The starting design was a 66-residue minibinder, modelled with its second helix lying across the helices of its target, a VapC family toxin from a type II toxin-antitoxin system of Chromatiaceae.

Target: MSLLDSSGWIEYFAEGPNAERFAPVVDDTSSLLVPTIVLHEVYRWADREGGESAASRSMATMQTGIVIDLDSDLAIASARAARNHRLPTADSIVYASAQSRGAIVWTQDEDFRDLPGVRYFPKVKVKRGA

Starting design: DFEWLRERGFTRREIRRIRFEVNLLRIFIRRFLARGGRNPRRFIREFRRYLRRFLRFLRRLLEKRQ

Nothing was measured in a lab: every structure and effect came from a model's predictions.

At the centre, binder Phe20 nestled among target Phe13, Trp45, Ala46, Glu49, Gly50 and Ala54. Binder Leu24 and Ile27 extended this nonpolar patch, and Asn23 hydrogen-bonded to the backbone of target Tyr12 and Phe13. Around the edge, binder Arg16, Arg26 and Arg30 formed salt bridges with target Glu49, Glu15 and Asp27, respectively. Each design was made from the parent, the best sequence so far, and compared with it. All mutations were in the binder.

Design 1, p.Glu21Leu/p.Leu24Glu, was predicted to impair binding severely, and the model could not place it reliably. In the parent, Glu21 formed a salt bridge with target Arg57, while Leu24 lay against target Phe13, Ala54 and Arg57. Burying a carboxylate in that largely nonpolar site was probably costly, although the two mutations were not separated.

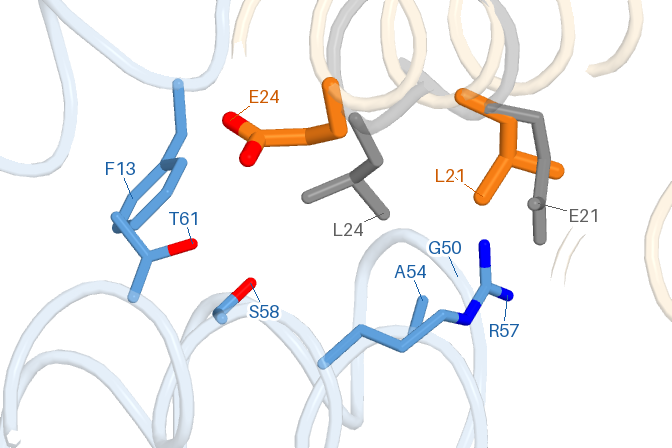
The p.Glu21Leu/p.Leu24Glu variant laid onto the parent's pose near target Phe13, Ala54 and Arg57, with old side chains gray, new ones orange and target residues blue. In every panel, a dashed line is a polar contact in that particular model; some don't hold up in repeat predictions, and the text doesn't count them.

Design 2, p.Arg17Ile, was strongly disfavored by the calculation. Arg17 had rested on target Gly50 and hydrogen-bonded to its backbone, and without it no dependable pose emerged. Isoleucine is shorter and has no side-chain donor, so it presumably could not replace that anchor.

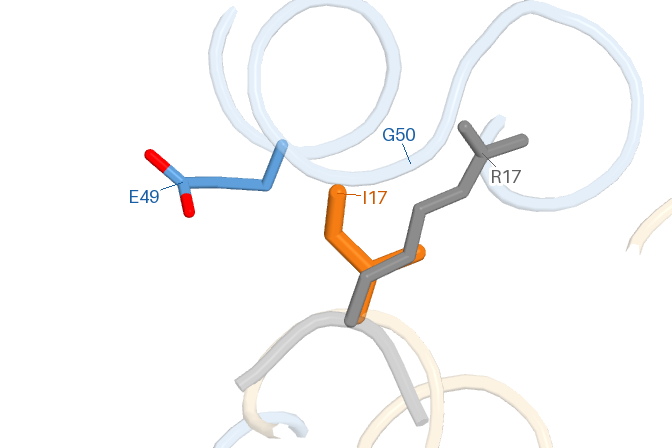
The p.Arg17Ile site beside target Glu49 and Gly50.

For design 3, p.Phe20Tyr/p.Glu21Ser, predicted binding was essentially unchanged, and the parent was retained. Tyr20 kept the phenylalanine's contacts and added a hydrogen bond to target Ser58. Ser21 gave up the salt bridge and only grazed target Arg57, while the bonds from binder Asn23 to target Tyr12 and from binder Arg31 to target Val26 disappeared. The pocket seemed to accept either ring, though gains and losses may have cancelled.

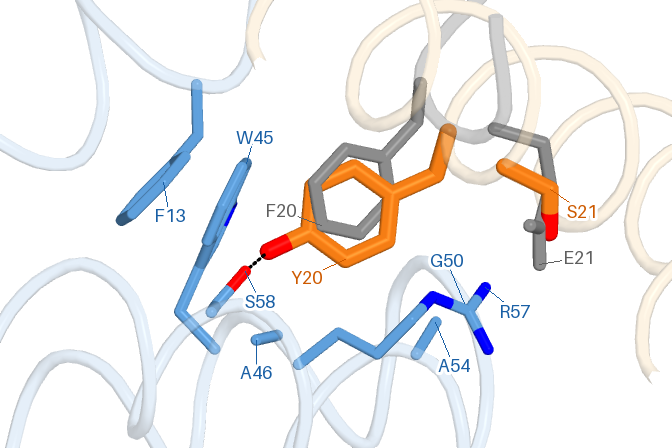
The p.Phe20Tyr/p.Glu21Ser sites with target Phe13, Trp45, Arg57 and Ser58.

Design 4, p.Arg16Lys/p.Arg31Pro, was predicted to diminish binding sharply and had no trustworthy placement. Arg16 had paired with target Glu49, and Arg31 had hydrogen-bonded to target Thr64 and the backbone of Val26. Lysine preserves the charge, whereas proline removes the side-chain donors and tends to disrupt a helix, making it the likelier culprit.

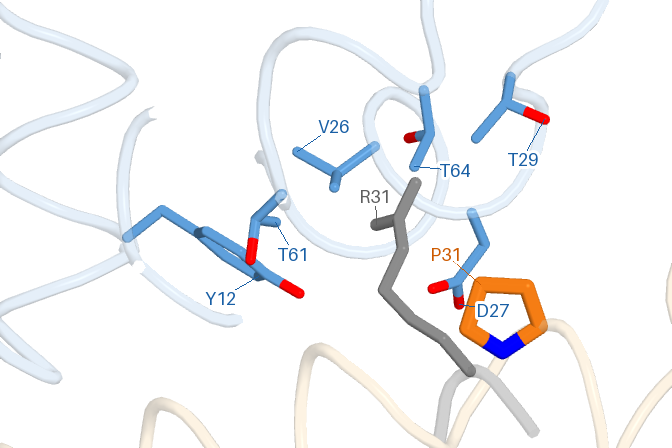
The p.Arg31Pro site near target Val26, Asp27 and Thr64.

Design 5, p.Ala34Leu, was predicted to boost binding and became the parent. Neither residue made a persistent contact with the target at this position on the second helix, so the contacts did not explain the gain.

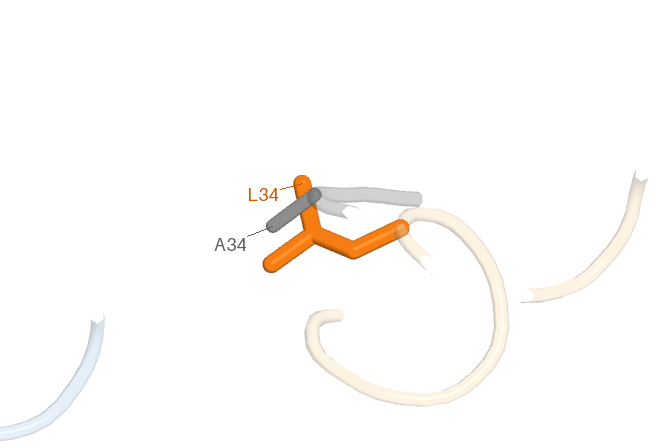
The p.Ala34Leu site, with no target residue close enough to be drawn.

The calculation strongly disfavored design 6, p.Glu21Asp/p.Arg53Gln, leaving its pose uncertain. Glu21 had bridged to target Arg57, and binder Arg53, on the third helix, had only brushed target Ser53. Since design 3 had tolerated losing that salt bridge, aspartate's shorter reach seemed an insufficient explanation. Its poor helix propensity or the change at position 53 may have contributed.

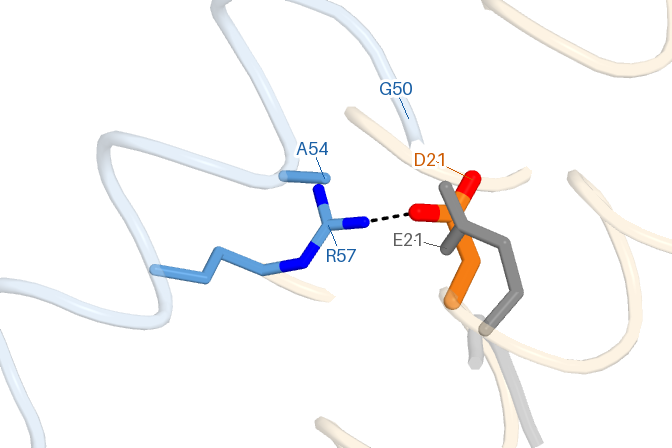
The p.Glu21Asp site with target Gly50, Ala54 and Arg57.

Design 7, p.Arg16Gln/p.Arg31Lys, was predicted to impair binding greatly, and no reliable complex was found. Neutral glutamine could not reproduce the salt bridge from Arg16 to target Glu49, and lysine offers fewer donors than the Arg31 that had reached target Val26 and Thr64. Both positions had also changed in design 4, so their roles remained entangled.

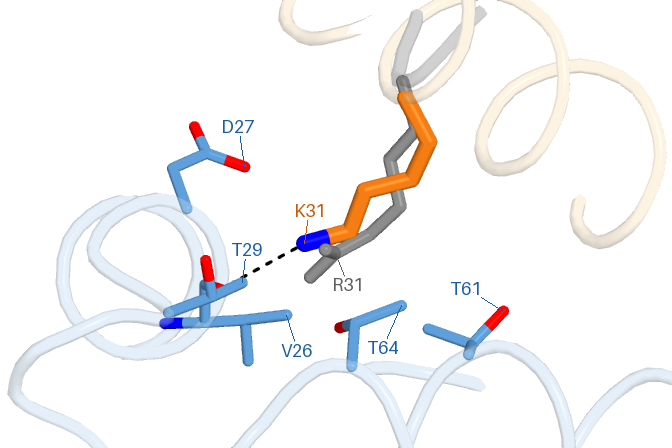
The p.Arg31Lys site near target Val26, Asp27 and Thr64.

Design 8, p.Arg19Ala/p.Tyr50Phe, was predicted to diminish binding. Arg19 had skimmed target Ala14 and Glu15, a contact that alanine lost, while Phe50 leaned on target Arg57 just as tyrosine had. Removing a positive charge near Glu15 may have mattered, but an effect of the missing hydroxyl could not be excluded.

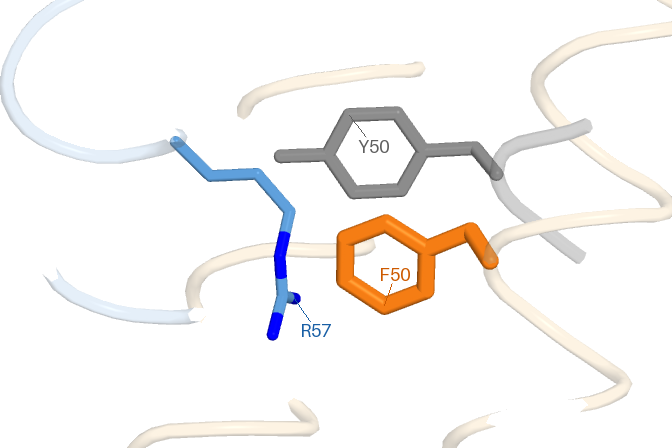
The p.Tyr50Phe site next to target Arg57.

Design 9, p.Arg31Gln/p.Tyr50Asn, was favored by the calculation and replaced the parent. Gln31 lost the bond to the backbone of target Val26, but kept the one to Thr64 and settled against Thr61. Asn50 made only slight contact with target Arg57, where tyrosine had lain against it. A neutral amide plausibly suited the target's threonines, although neither mutation could be credited alone.

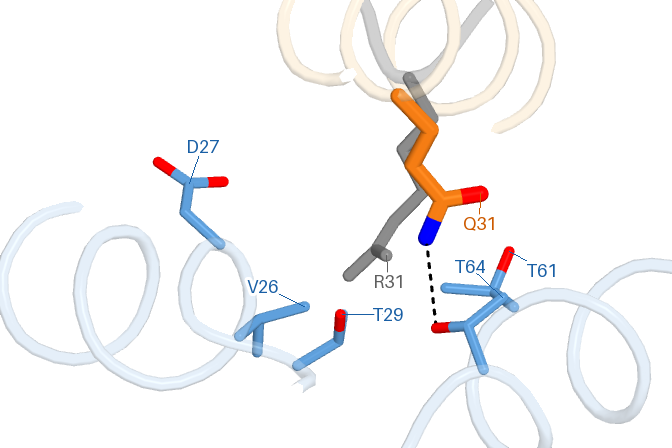
The p.Arg31Gln site with target Val26, Thr61 and Thr64.

With design 10, p.Phe20Met/p.Gln31Ala, the model predicted greatly diminished binding. Met20 still reached target Trp45 and Ala46 but lost Phe13, Glu49, Gly50 and Ala54, and Ala31 let go of both threonines. A flexible chain apparently filled the central pocket less well than a flat ring, and the simultaneous loss at position 31 may have added to the cost.

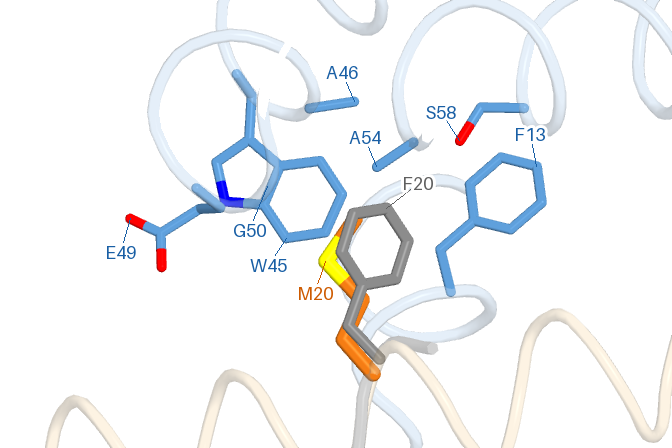
The p.Phe20Met site among target Phe13, Trp45, Ala46 and Ala54.

Design 11, p.Arg17Ser/p.Leu24Tyr, was heavily disfavored, and the model settled on no clear arrangement. Serine was probably too short to bond to the backbone of target Gly50 as Arg17 had. Tyrosine may also have crowded the space that Leu24 occupied between target Phe13, Ala54 and Arg57.

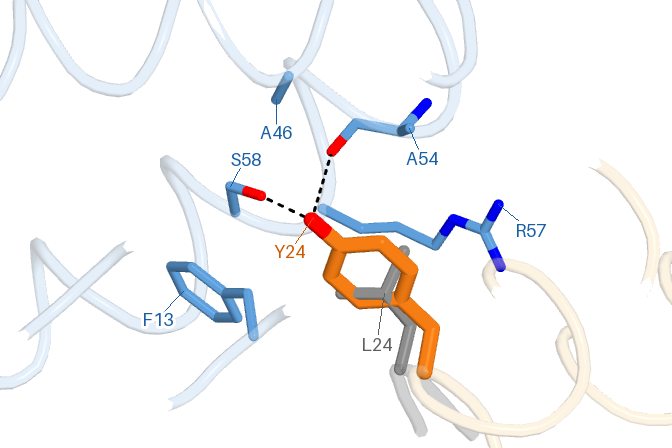
The p.Leu24Tyr site near target Phe13, Ala54 and Arg57.

Design 12, p.Glu21Leu/p.Leu34Lys, left predicted binding about the same and was not carried forward. Leu21 traded the salt bridge for glancing contacts with target Gly50, Ala54 and Arg57, and binder Arg53 no longer sat close to the like-charged Arg57. In this parent Leu34 touched target Asp27; lysine kept that contact and added a hydrogen bond to its backbone. Tolerance of Leu21 here pointed to p.Leu24Glu as the main problem in design 1, though the backgrounds differed.

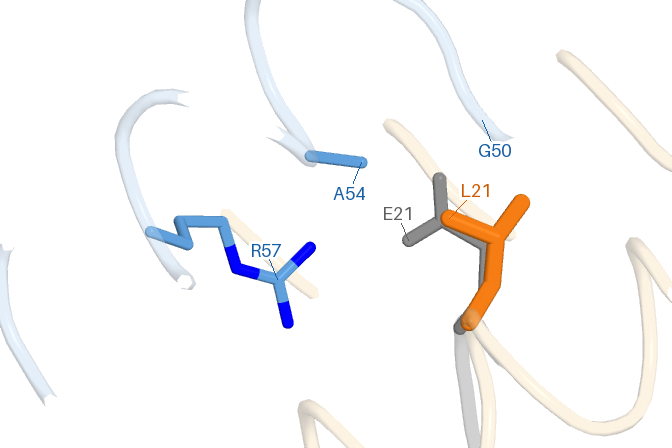
The p.Glu21Leu site with target Gly50, Ala54 and Arg57.

Design 13, p.Arg17Val/p.Leu24Gly, was predicted to impair binding severely and could not be positioned with confidence. Valine, like isoleucine, could not supply the arginine's hydrogen bond to target Gly50. Glycine removed the side chain that had covered target Phe13 and Ala54, and may also have loosened the helix.

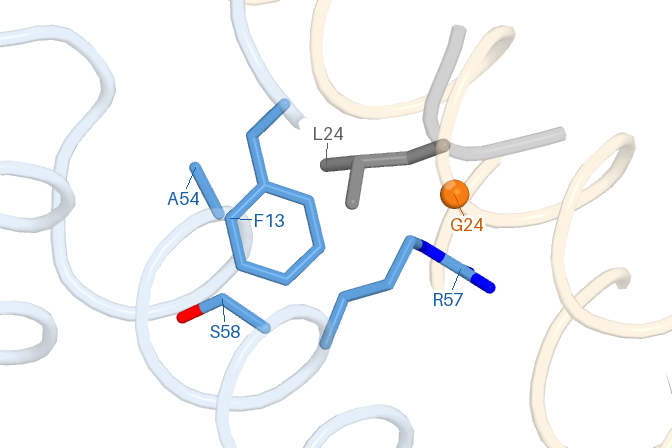
The p.Leu24Gly site facing target Phe13, Ala54 and Arg57.

Design 14, p.Phe10Leu/p.Phe28Glu, was predicted to improve binding and became the parent. Phe28 had made no lasting target contact, but Glu28 formed a salt bridge with target Arg57, joining binder Glu21. Binder Asn50 also closed against Arg57, and binder Arg53 against target Ser53. Position 10, in a loop, stayed off the interface. The new charge pair was the most evident explanation, though it was not tested alone.

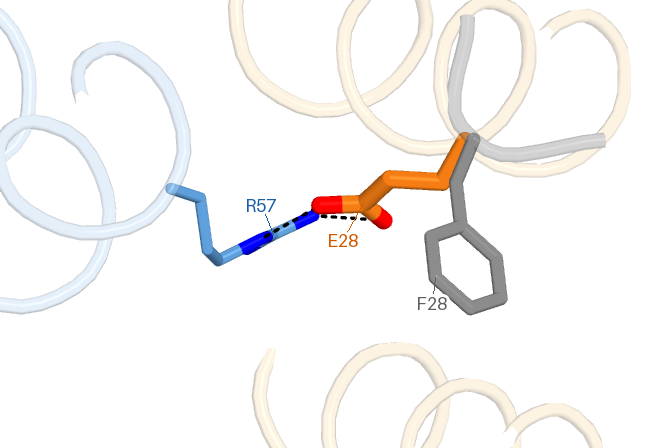
The p.Phe28Glu site beside target Arg57.

Design 15, p.Arg17Lys/p.Glu28Leu, was predicted to diminish binding substantially. Lys17 still rested on target Gly50 but lost the backbone hydrogen bond, and Leu28 lost the salt bridge to target Arg57. Binder Asn50 gained a hydrogen bond to Arg57, while binder Arg53 slipped off target Ser53. Keeping a positive charge at position 17 did not preserve its bond, and either mutation could have driven the decline.

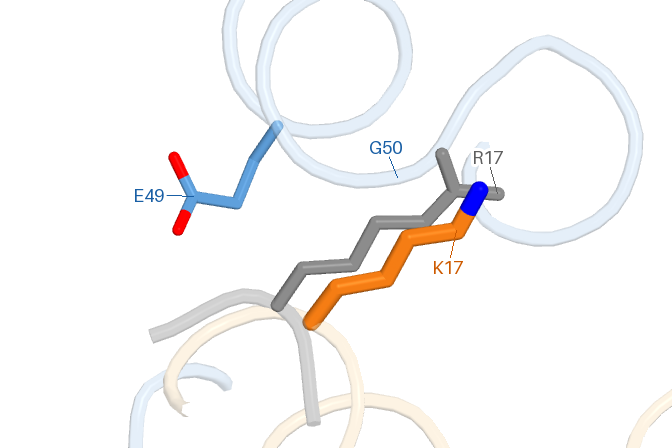
The p.Arg17Lys site beside target Glu49 and Gly50.

The calculation strongly disfavored design 16, p.Arg17Ser/p.Phe20Asn, and gave it no credible pose. The pair removed both the arginine bonded to target Gly50 and the ring seated between target Phe13 and Trp45. A small polar amide was probably a poor match for that hydrophobic pocket.

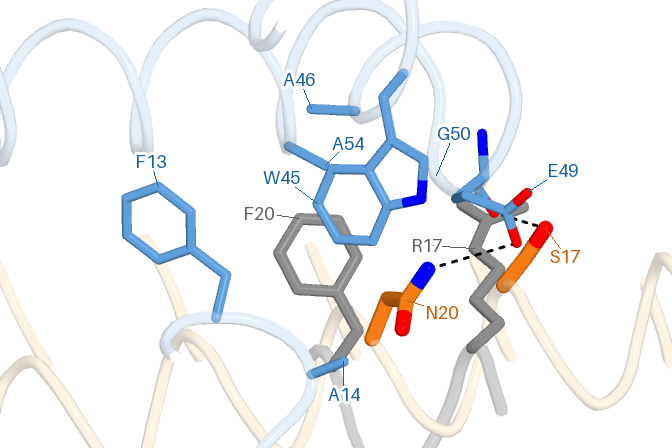
The p.Arg17Ser/p.Phe20Asn sites with target Phe13, Trp45, Glu49 and Gly50.

Design 17, p.Arg17Asp/p.Glu21Tyr, was predicted to impair binding greatly, with its placement unresolved. Aspartate replaced the donor to target Gly50 with a negative charge near target Glu49, which likely added repulsion. Tyrosine could not maintain the salt bridge to target Arg57, but that loss had been tolerated before.

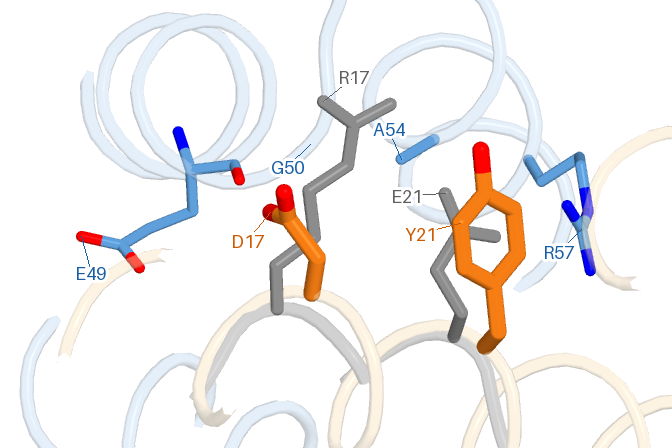
The p.Arg17Asp/p.Glu21Tyr variant laid onto the parent's pose near target Glu49, Gly50 and Arg57.

For design 18, p.Arg17Leu/p.Asn23Leu, the prediction was again much diminished binding. Leu17 stayed against target Gly50, and Leu23 against target Phe13 and Glu15, but the hydrogen bonds to the backbone of Gly50, Tyr12 and Phe13 were gone. Binder Arg53 also left target Ser53. Nonpolar contact apparently could not stand in for bonds to the target's main chain.

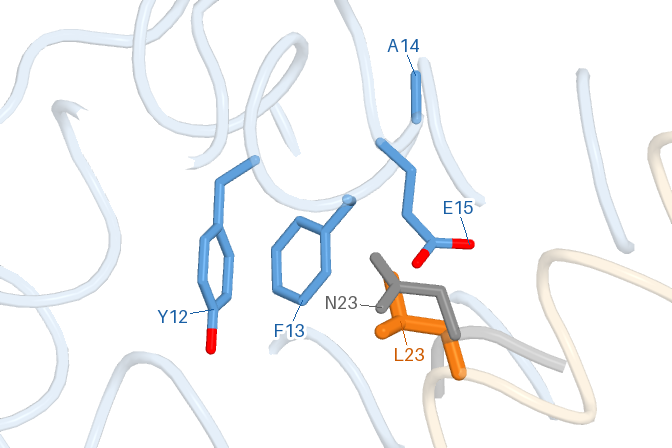
The p.Asn23Leu site with target Tyr12, Phe13 and Glu15.

Design 19, p.Phe20Leu/p.Glu21Tyr, was strongly disfavored and yielded no dependable structure for the complex. Leucine preserved hydrophobicity but lacked the broad ring that had spanned target Phe13, Trp45 and Ala54. Tyr21 removed a salt bridge to target Arg57 and added bulk next to the pocket, so it may have shared the blame.

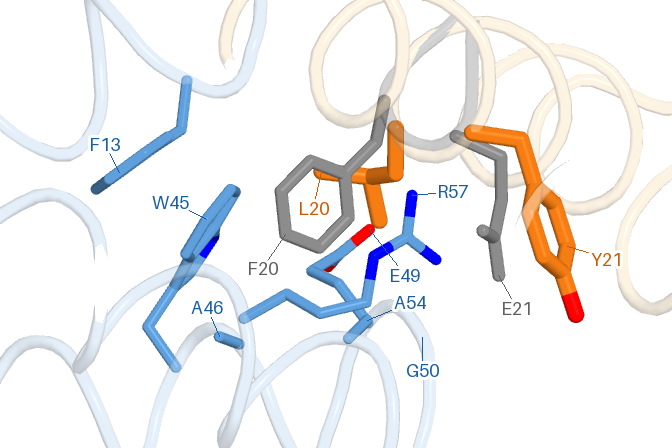
The p.Phe20Leu/p.Glu21Tyr variant laid onto the parent's pose near target Phe13, Trp45 and Arg57.

Design 14 was the best overall, carrying p.Phe10Leu/p.Phe28Glu/p.Arg31Gln/p.Ala34Leu/p.Tyr50Asn relative to the start. It was predicted to improve binding greatly over the starting design, and its interface was modelled with confidence.

Final design: DFEWLRERGLTRREIRRIRFEVNLLRIEIRQFLLRGGRNPRRFIREFRRNLRRFLRFLRRLLEKRQ

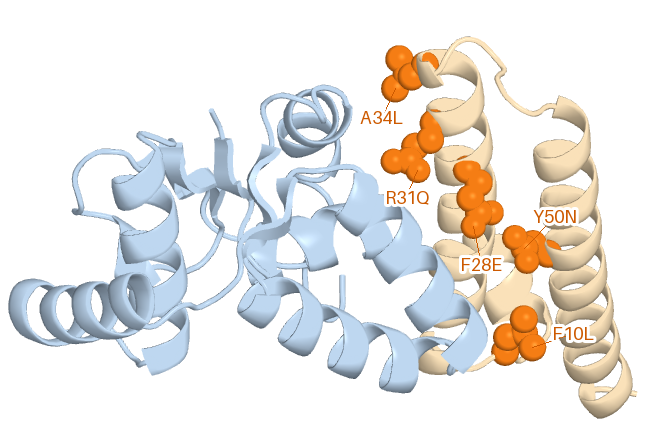
The final complex, with the target pale blue, the binder pale orange and side chains that differ from the start shown as orange spheres.

For this target, the predictions favored a helix with an aromatic ring at binder position 20, phenylalanine or perhaps tyrosine, in the pocket around target Phe13 and Trp45, and a medium nonpolar side chain, leucine, at 24. They favored arginine at 17 and asparagine at 23, both bonding to the target's backbone. Every design that replaced Arg17 fared far worse, although only isoleucine was tested alone, and the evidence for positions 20, 23 and 24 came from paired mutations.

At the edge, the favored designs kept Arg16 opposite target Glu49 and gained Gln31 by target Thr61 and Thr64, Glu28 opposite target Arg57, and Leu34, which ended up by target Asp27. Position 21 was more forgiving, accepting serine or leucine in the pairs tried. The calculations argued against non-aromatic residues at 20, against charge, extra bulk or glycine at 24, against proline within the contact helix, and against trading backbone hydrogen bonds for nonpolar contact.